Designing a nanobody against a Streptomyces LysR substrate-binding domain

The target is a Streptomyces protein containing a LysR substrate-binding domain. Its site combines a hydrophobic helix face and neighboring strands with more polar edges. All structures and binding effects described here come from computation rather than experiment.

Target sequence: MGGLLAMLESREIQLALLWDYHWRRVDDPCLTVTHLIDDPTVLIVARDHRLAGRESVDITELTDENWITRADEHPVADVLARTCQAAGFRPTVSFHAHDYQEAQAMVSIGLGIALAPRPALTNLLSGIEAVSLRPSAPTRRILLARLTERRPTPAESAAEELFREVSRDIEKGYER

Starting nanobody: EVQLVESGGGLVQAGGSLRLSCVASGITLSPLATAWYRQPPGNERDWVATINVVFPNYADSVKGRFTVSRDNAKNTLYLQMNSLEPEDTATYYCWDFLSDIWGQGTLVTVSS

The predicted pose of the binder on its target:
């Protein structure tokens, strides 16, 4: 099961924002989910790193790298471990960043490389570059959920449509 | 540079009010959800309030006393804190859910 981001509750609305990755899908028949956003993970490296300028990188090319990661209990902390596990190795972690601003700074000075979700990278620090992962990047799905047996109210249906519209606008921003 | 910068903290007497601001630069605050958290001295970060596309939600401990809002034109998240209690003493952080970016925090101290 994925994680809970927020409960959205009022008199007429009972919704939740959730997230998942393929290794821990939200797959509860009690929930009806609306997919909002696919948020793929990218690799960030220093501009002078051997991998800078690559269109994409196979995860198996990263076995000897030093990694900058997030605190263990953060929901995305598992992404690095799971990605490396699927490729047959464990990452060597040199630094635990408090946020992606700090992670970018550590990458820029050559302390290591990092994974980051695409929204965190909309304005990269000078001196770092984003590189796509293959065969496929771990992708966080952002979801809106309601209880399956509860008929949606008109307010819930309207809210759901607003979330979809906002999500489409956000995804358009990724393409630019 | 991408950052969230909180301000408006300080020392206030119990029963008083403060308004916190969180200004985003280098990103647009997520229209899906943004939130306030707080970390009391020596404790873990606790959720305080979230504002989403439709309406705000609050932790039970602050409901009725705190109001979260945002000004999209200023790319700013606000937390109006009324009827403050000593238990509200904490460093307050804003958080953008989609980008997973935190601010550096602003300290609020509520004296009895």
């Amino acid at each position: 099961m994925g994680g809970l981001l927020a409960m959205l509750e009022s008199r007429e609305i009972q919704l939740a924002l959730l997230w998942d990755y393929h290794w821990r899908r939200v797959d509860d028949p009690c929930l009806t989910v609306t997919h909002l956003i696919d948020d793929p993970t990218v690799l960030i490296v220093a501009r002078d790193h051997r991998l800078a300028g690559r269109e994409s990188v196979d995860i198996t090319e990263l076995t000897d790298e030093n990694w900058i990661t997030r605190a263990d209990e953060h929901p995305v902390a598992d992404v690095l471990a799971r990605t490396c596990q699927a490729a047959g190795f464990r990452p060597t972690v040199s630094f635990h960043a408090h946020d992606y601003q700090e992670a970018q700074a550590m990458v820029s000075i050559g302390l290591g490389i990092a994974l980051a979700p695409r929204p965190a990278l909309t304005n990269l620090l000078s001196g770092i570059e984003a590189v796509s992962l293959r065969p496929s990047a771990p992708t966080r799905r952002i979801l809106l959920a309601r209880l399956t047996e509860r008929r949606p109210t008109p307010a819930e249906s309207a809210a759901e449509e607003l979330f979809r519209e906002v999500s489409r606008d956000i995804e358009k921003g990724y393409e630019r | 540079e991408v950052q969230l910068v909180e301000s408006g903290g300080g020392l206030v007497q119990a029963g008083g009010s403060l308004r916190l601001s969180c200004v985003a630069s280098g990103i647009t605050l997520s229209p899906l959800a943004t939130a306030w958290y707080r970390q009391p001295p020596g404790n873990e970060r606790d959720w305080v309030a979230t504002i989403n596309v439709v309406f705000p939600n609050y932790a039970d401990s602050v409901k009725g006393r705190f109001t979260v809002s945002r000004d999209n034109a200023k790319n700013t998240l606000y937390l109006q804190m009324n009827s403050l209690e000593p238990e509200d003493t904490a460093t307050y952080y804003c958080w953008d859910f989609l980008s997973d970016i935190w601010g550096q925090g602003t300290l609020v101290t509520v004296s009895s």

Residues are numbered sequentially along each chain, without an antibody scheme. Initially, the binder's CDR1 and CDR2 loops cover target F163 and V166, while CDR3 reaches target P119, R140 and I142. Each design mutates the baseline, the best binder so far.

1. Is predicted binding worse or better with N57S? Result: Better. In CDR2, N57 hydrogen-bonds to the backbone of target E9, whereas the shorter serine bonds to that of M7. This exchange alone does not explain the gain. N57S enters the baseline.

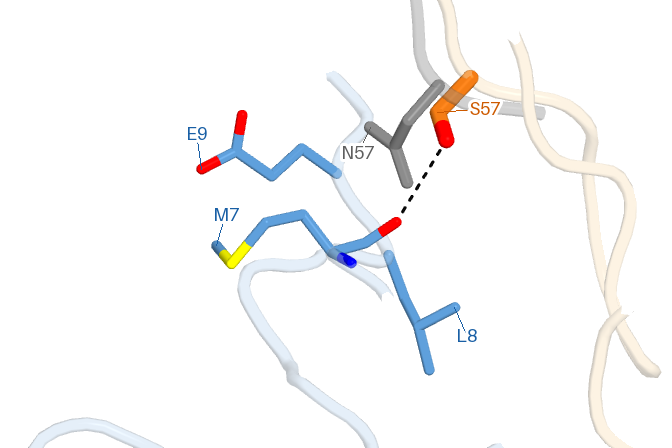
N57S near target M7, L8 and E9, with the old side chain gray, the new one orange and target residues blue. The close-ups each come from a single predicted structure, whose polar contacts are dashed; the text counts only contacts that most of the models share.

2. Can the L32W/A33F/N52K variant out-bind the baseline in the prediction? Result: No, it falls far short. Binder L32 in CDR1 and N52 in CDR2 both lie against target F163, and A33 only grazes the target. The variant has no reliable pose. Added bulk or a charge on this greasy surface could be responsible, but the mutations cannot be separated.

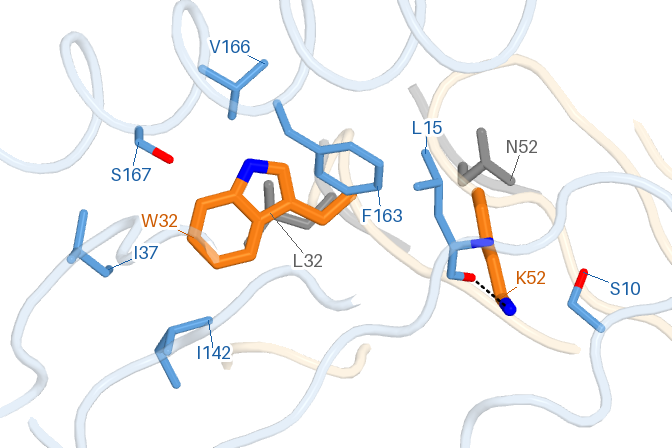
L32W and N52K with target residues including F163, V166 and S167.

3. Evaluate F55Y: is it a better, worse or equivalent predicted binder? Result: Equivalent. In CDR2, F55 rests against target L8, E9, S10 and I13. Tyrosine keeps I13 and hydrogen-bonds to the target L15 backbone, perhaps offsetting the lost packing. The baseline stays.

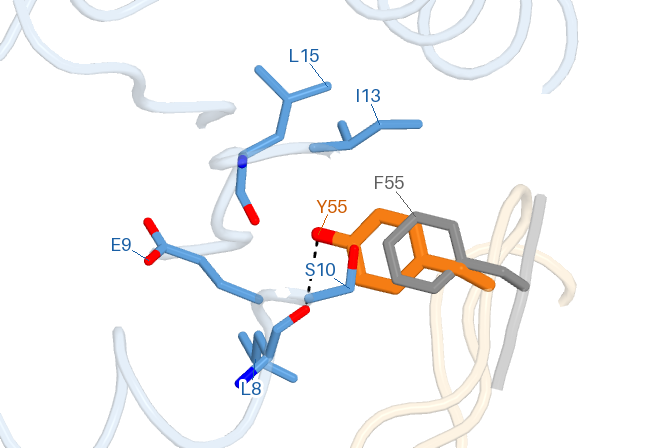
F55Y beside target L8, I13 and L15.

4. Consider F55N/S57W/D100E. Does it raise, lower or preserve predicted binding? Result: Preserves it. N55 gives up most of the ring's contacts, while W57 replaces a backbone hydrogen bond with packing along target M7, L8 and E9. In CDR3, D100 has a salt bridge to target R70 and a hydrogen bond to H74; the longer glutamate turns to R140 and W19 instead. Gains and losses may cancel, and none of these mutations is kept.

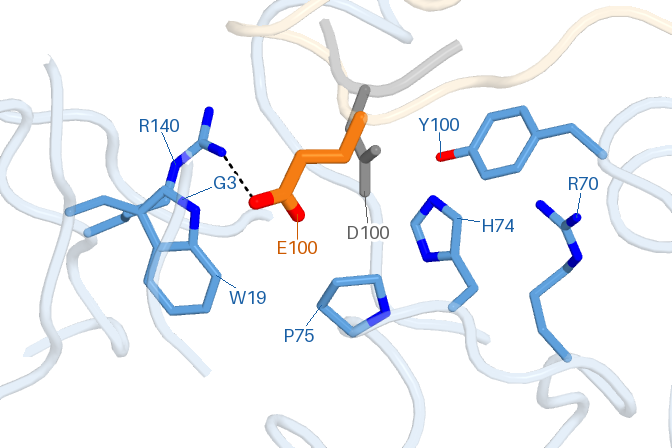
D100E among target W19, R70, H74 and R140.

5. If we introduce N52M/F55Y/S57Q, should we expect the binder to improve? Result: Yes, improvement is expected. The pose shifts. Position 52 trades target L8 for L17 and keeps F163, surroundings that suit a flexible, nonpolar methionine. Y55 leaves the target L8 region for L15, A159 and F163, and hydrogen-bonds to E156. Q57 exchanges serine's bond to target M7 for bonds to the Q14 and L15 backbone, while framework W47 gains target M7 and I13. Since F55Y alone only ties, the gain appears to need one or both other mutations. All three join the baseline.

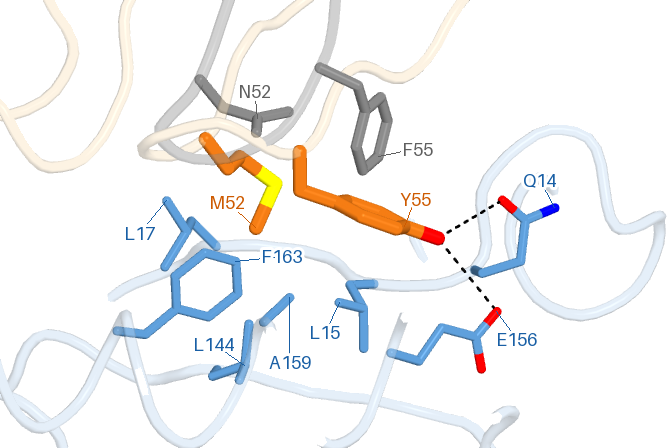
F55Y and N52M near target L15, L17, E156 and F163.

6. Does P31K/M52H/Y55F sacrifice predicted binding strength? Result: Yes, heavily. In CDR1, P31 touches target V166 and I170, but lysine retains only V166. H52 loses target L17, and F55 lacks the hydroxyl that bonds to E156. More polar side chains on the hydrophobic patch may hurt, though no single mutation can be blamed. The baseline holds.

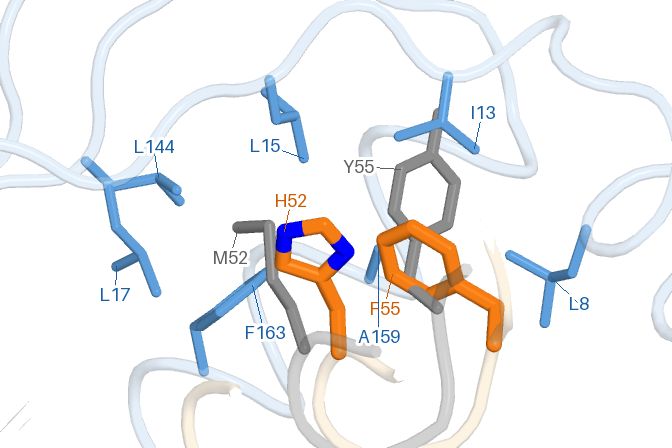
Y55F and M52H around target I13, L17 and F163.

7. Is computed binding worse or better with Q57K? Result: Far worse. Glutamine's amide bonds to the target Q14 and L15 backbone, whereas lysine merely brushes M7 and E9. The pose moves, and binder W47 loses target M7 and I13. The amide, which can both donate and accept hydrogen bonds, probably anchors this arrangement. Q57 stays.

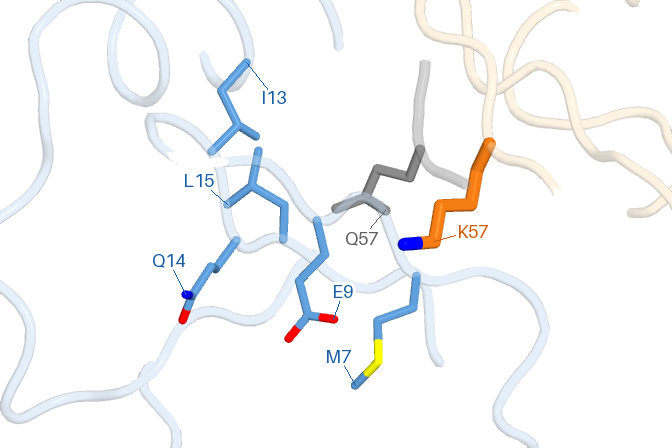
Q57K near target I13, Q14 and L15.

8. Can the A59G variant be expected to out-bind the baseline? Result: No, it ties. Both residues at this CDR2 position only skim target E12, so the methyl group seems to contribute little. Alanine is retained.

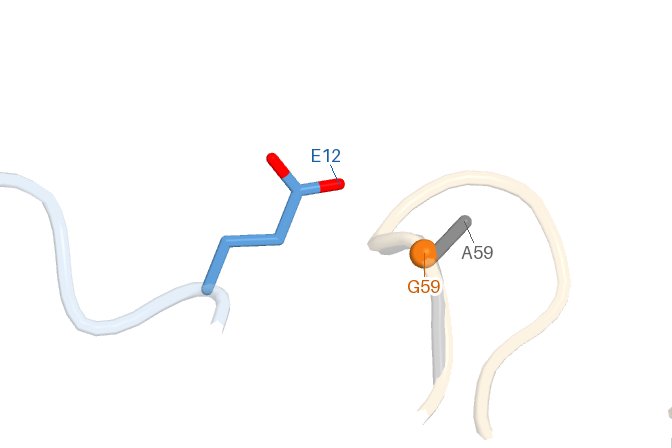
A59G beside target E12.

9. Evaluate I27F: better, worse or equivalent in the model? Result: Equivalent. In CDR1, I27 lightly touches target T122 and N123, and phenylalanine only grazes T122. The ring finds no real packing on this polar loop and is not adopted.

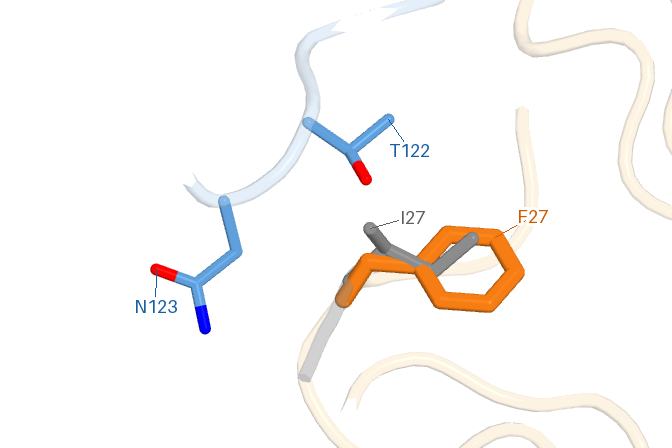
I27F near target T122 and N123.

10. Consider D100W. Does it raise, lower or preserve modelled binding? Result: Preserves it. Aspartate's salt bridge to target R70 disappears, and tryptophan spreads across target W19, Y21, H74, P75, P117 and R140. Packing may compensate for the lost charge pair, but brings no net gain. D100 remains.

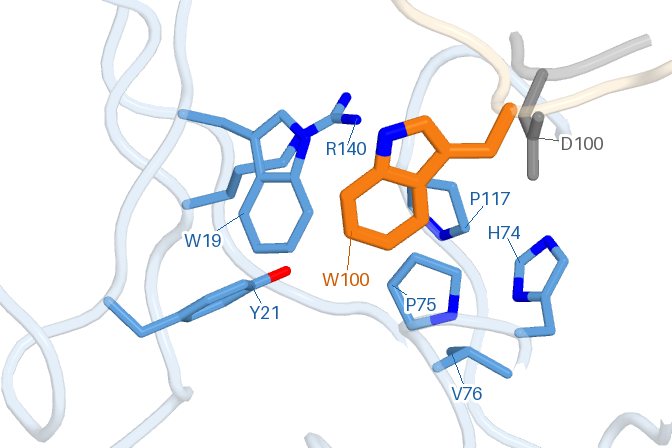
D100W among target W19, H74, P75 and R140.

11. If we introduce I27L/A59N/D100F, should we expect improvement? Result: No, expect a decline. L27 stays as peripheral as isoleucine, N59 loses the faint touch on target E12, and F100 swaps the salt bridge for packing against target W19, H74, P75 and R140. The pose shifts, breaking binder W47's contacts with target M7 and I13 and Y55's with L15. Those distant losses may matter, but their cause is not isolated. The baseline stands.

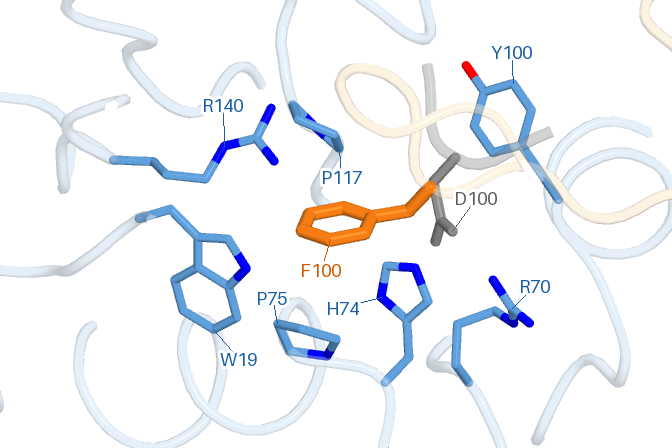
D100F near target W19, R70, H74 and R140.

12. Does G26T sacrifice computed binding strength? Result: No, strength improves. Threonine keeps this CDR1 position's backbone hydrogen bond to target N123 and adds contact with Q101. Binder Q3 also meets target Q101, and T28 gains a backbone bond to target T122. Replacing flexible glycine may help settle the loop. G26T is carried forward.

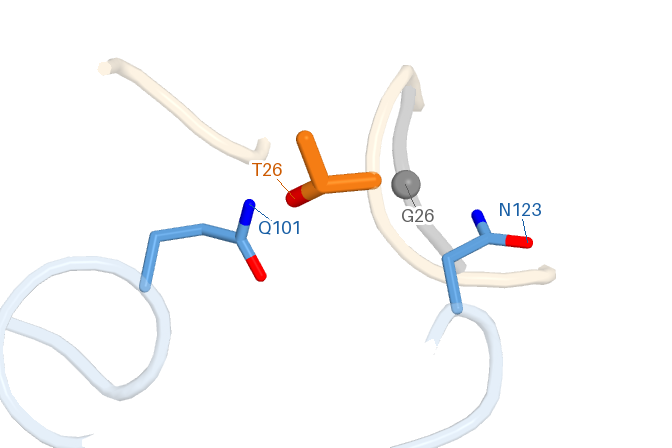
G26T near target Q101 and N123, with the old binder overlaid on the new pose.

13. Is predicted binding worse or better with L98Y? Result: Worse. In CDR3, L98 nestles among target P119, I142 and I170 and makes a backbone bond to R140. Tyrosine keeps these and adds target I37 and Y174, but binder T28, L32 and Y55 lose contacts. The larger ring may nudge the other loops out of place. Leucine stays.

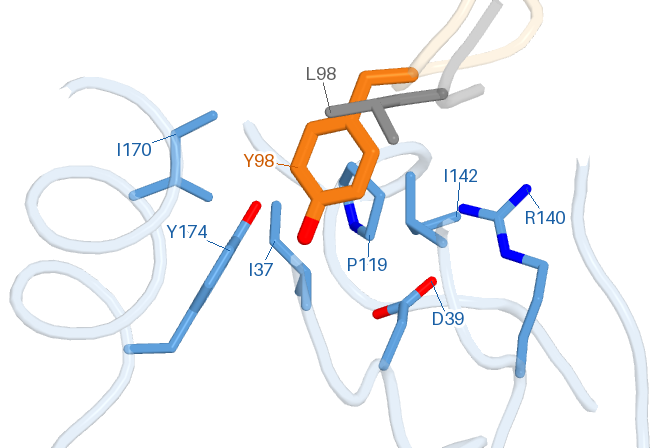
L98Y among target I37, P119, I142, I170 and Y174.

14. Can the T26S variant out-bind the baseline in the model? Result: No, it ties. Serine keeps the backbone bond to target N123 but loses the Q101 contact. That packing therefore seems dispensable, and having a small side chain in place of glycine may matter more. T26 is retained.

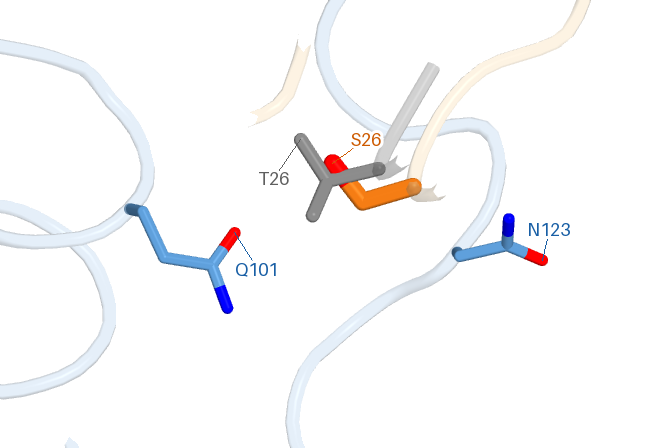
T26S beside target Q101 and N123.

15. Evaluate M52W: is it a better, worse or equivalent predicted binder? Result: A far worse binder. Methionine fits against target L15, L17 and F163. Tryptophan keeps the latter two and reaches A6, M7, L8 and A16, while binder Q3, T28 and W47 lose contacts. The rigid ring probably disturbs the overall fit despite touching more surface. M52 stays.

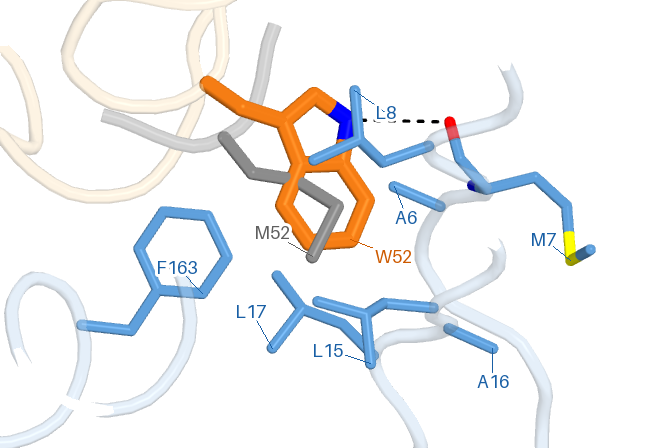
M52W among target M7, L8, L15, L17 and F163.

16. Consider I101V. Does it raise, lower or preserve computed binding? Result: Preserves it. In CDR3, I101 leans on target Y100 and A120, while the shorter valine makes no lasting contact. This packing apparently adds little. The baseline is unchanged.

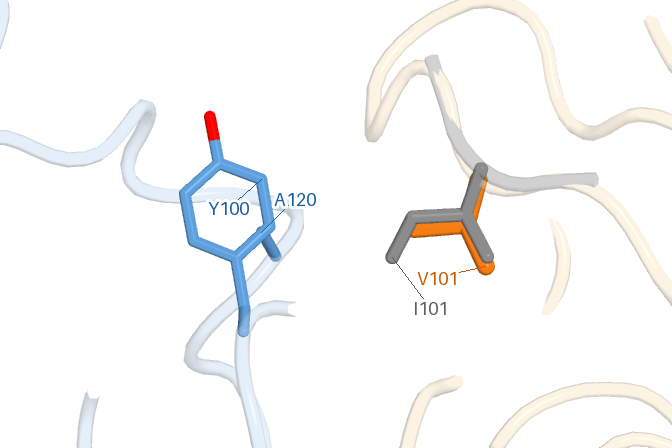
I101V near target Y100 and A120.

17. If we introduce M52L/Y55F/Q57S, should we expect the binder to improve? Result: No, expect a steep decline. L52 and F55 keep target F163 but leave L15 for L8, and L52 also loses L17. S57 no longer bonds to the target Q14 and L15 backbone. Serine's earlier benefit came with different neighbors, suggesting that these CDR2 positions work together. The mutations are discarded.

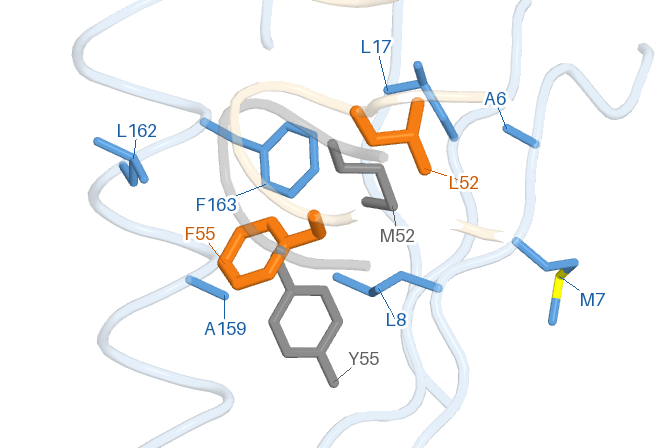
Y55F and M52L near target L8, L17, A159 and F163.

18. Does P31L sacrifice predicted binding strength? Result: Yes, it does. Like lysine earlier, leucine keeps target V166 but loses I170, and binder T28 and L32 lose their contacts with target T122 and L17, respectively. Proline's constrained ring may hold CDR1 in a useful shape. P31 remains.

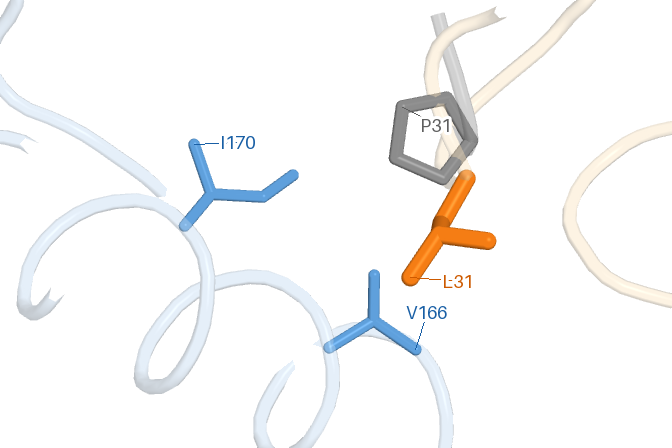
P31L beside target V166 and I170.

The best design overall is design 12, which differs from the start by G26T/N52M/F55Y/N57Q. Its predicted binding is far better, and its interface is modelled with confidence.

Final nanobody: EVQLVESGGGLVQAGGSLRLSCVASTITLSPLATAWYRQPPGNERDWVATIMVVYPQYADSVKGRFTVSRDNAKNTLYLQMNSLEPEDTATYYCWDFLSDIWGQGTLVTVSS

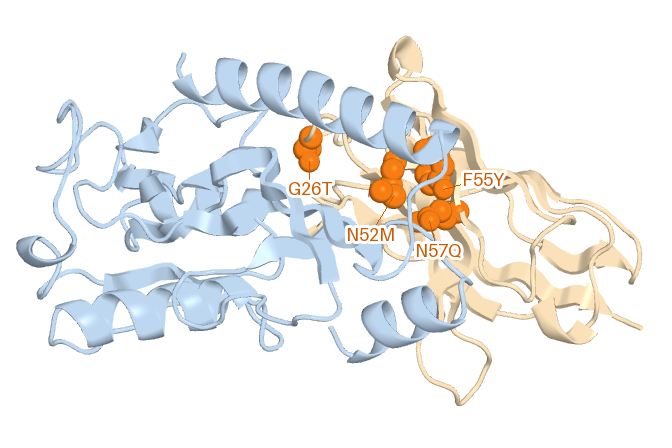
The final complex, with the target pale blue, the binder pale orange and side chains that differ from the start as orange spheres.

For this target, the predictions favor well-fitted nonpolar side chains over the hydrophobic core: binder M52 and Y55 around target L15, L17 and F163, P31 against target V166 and I170, and L98 among target P119, I142 and I170. Binder L32, W47, V53 and F97 add packing, though none is tested alone. At the edges, the predictions favor glutamine at binder position 57 to bond with the target Q14 and L15 backbone, and threonine or serine at 26 beside target N123.

Binder positions 27, 59, 100 and 101 tolerate the single mutations tried, without predicted gain. The models argue against large aromatic rings at 52 or 98, lysine at 57 and replacing proline at 31. Extra contacts at one position appear to offer little when the rest of the interface loses its fit.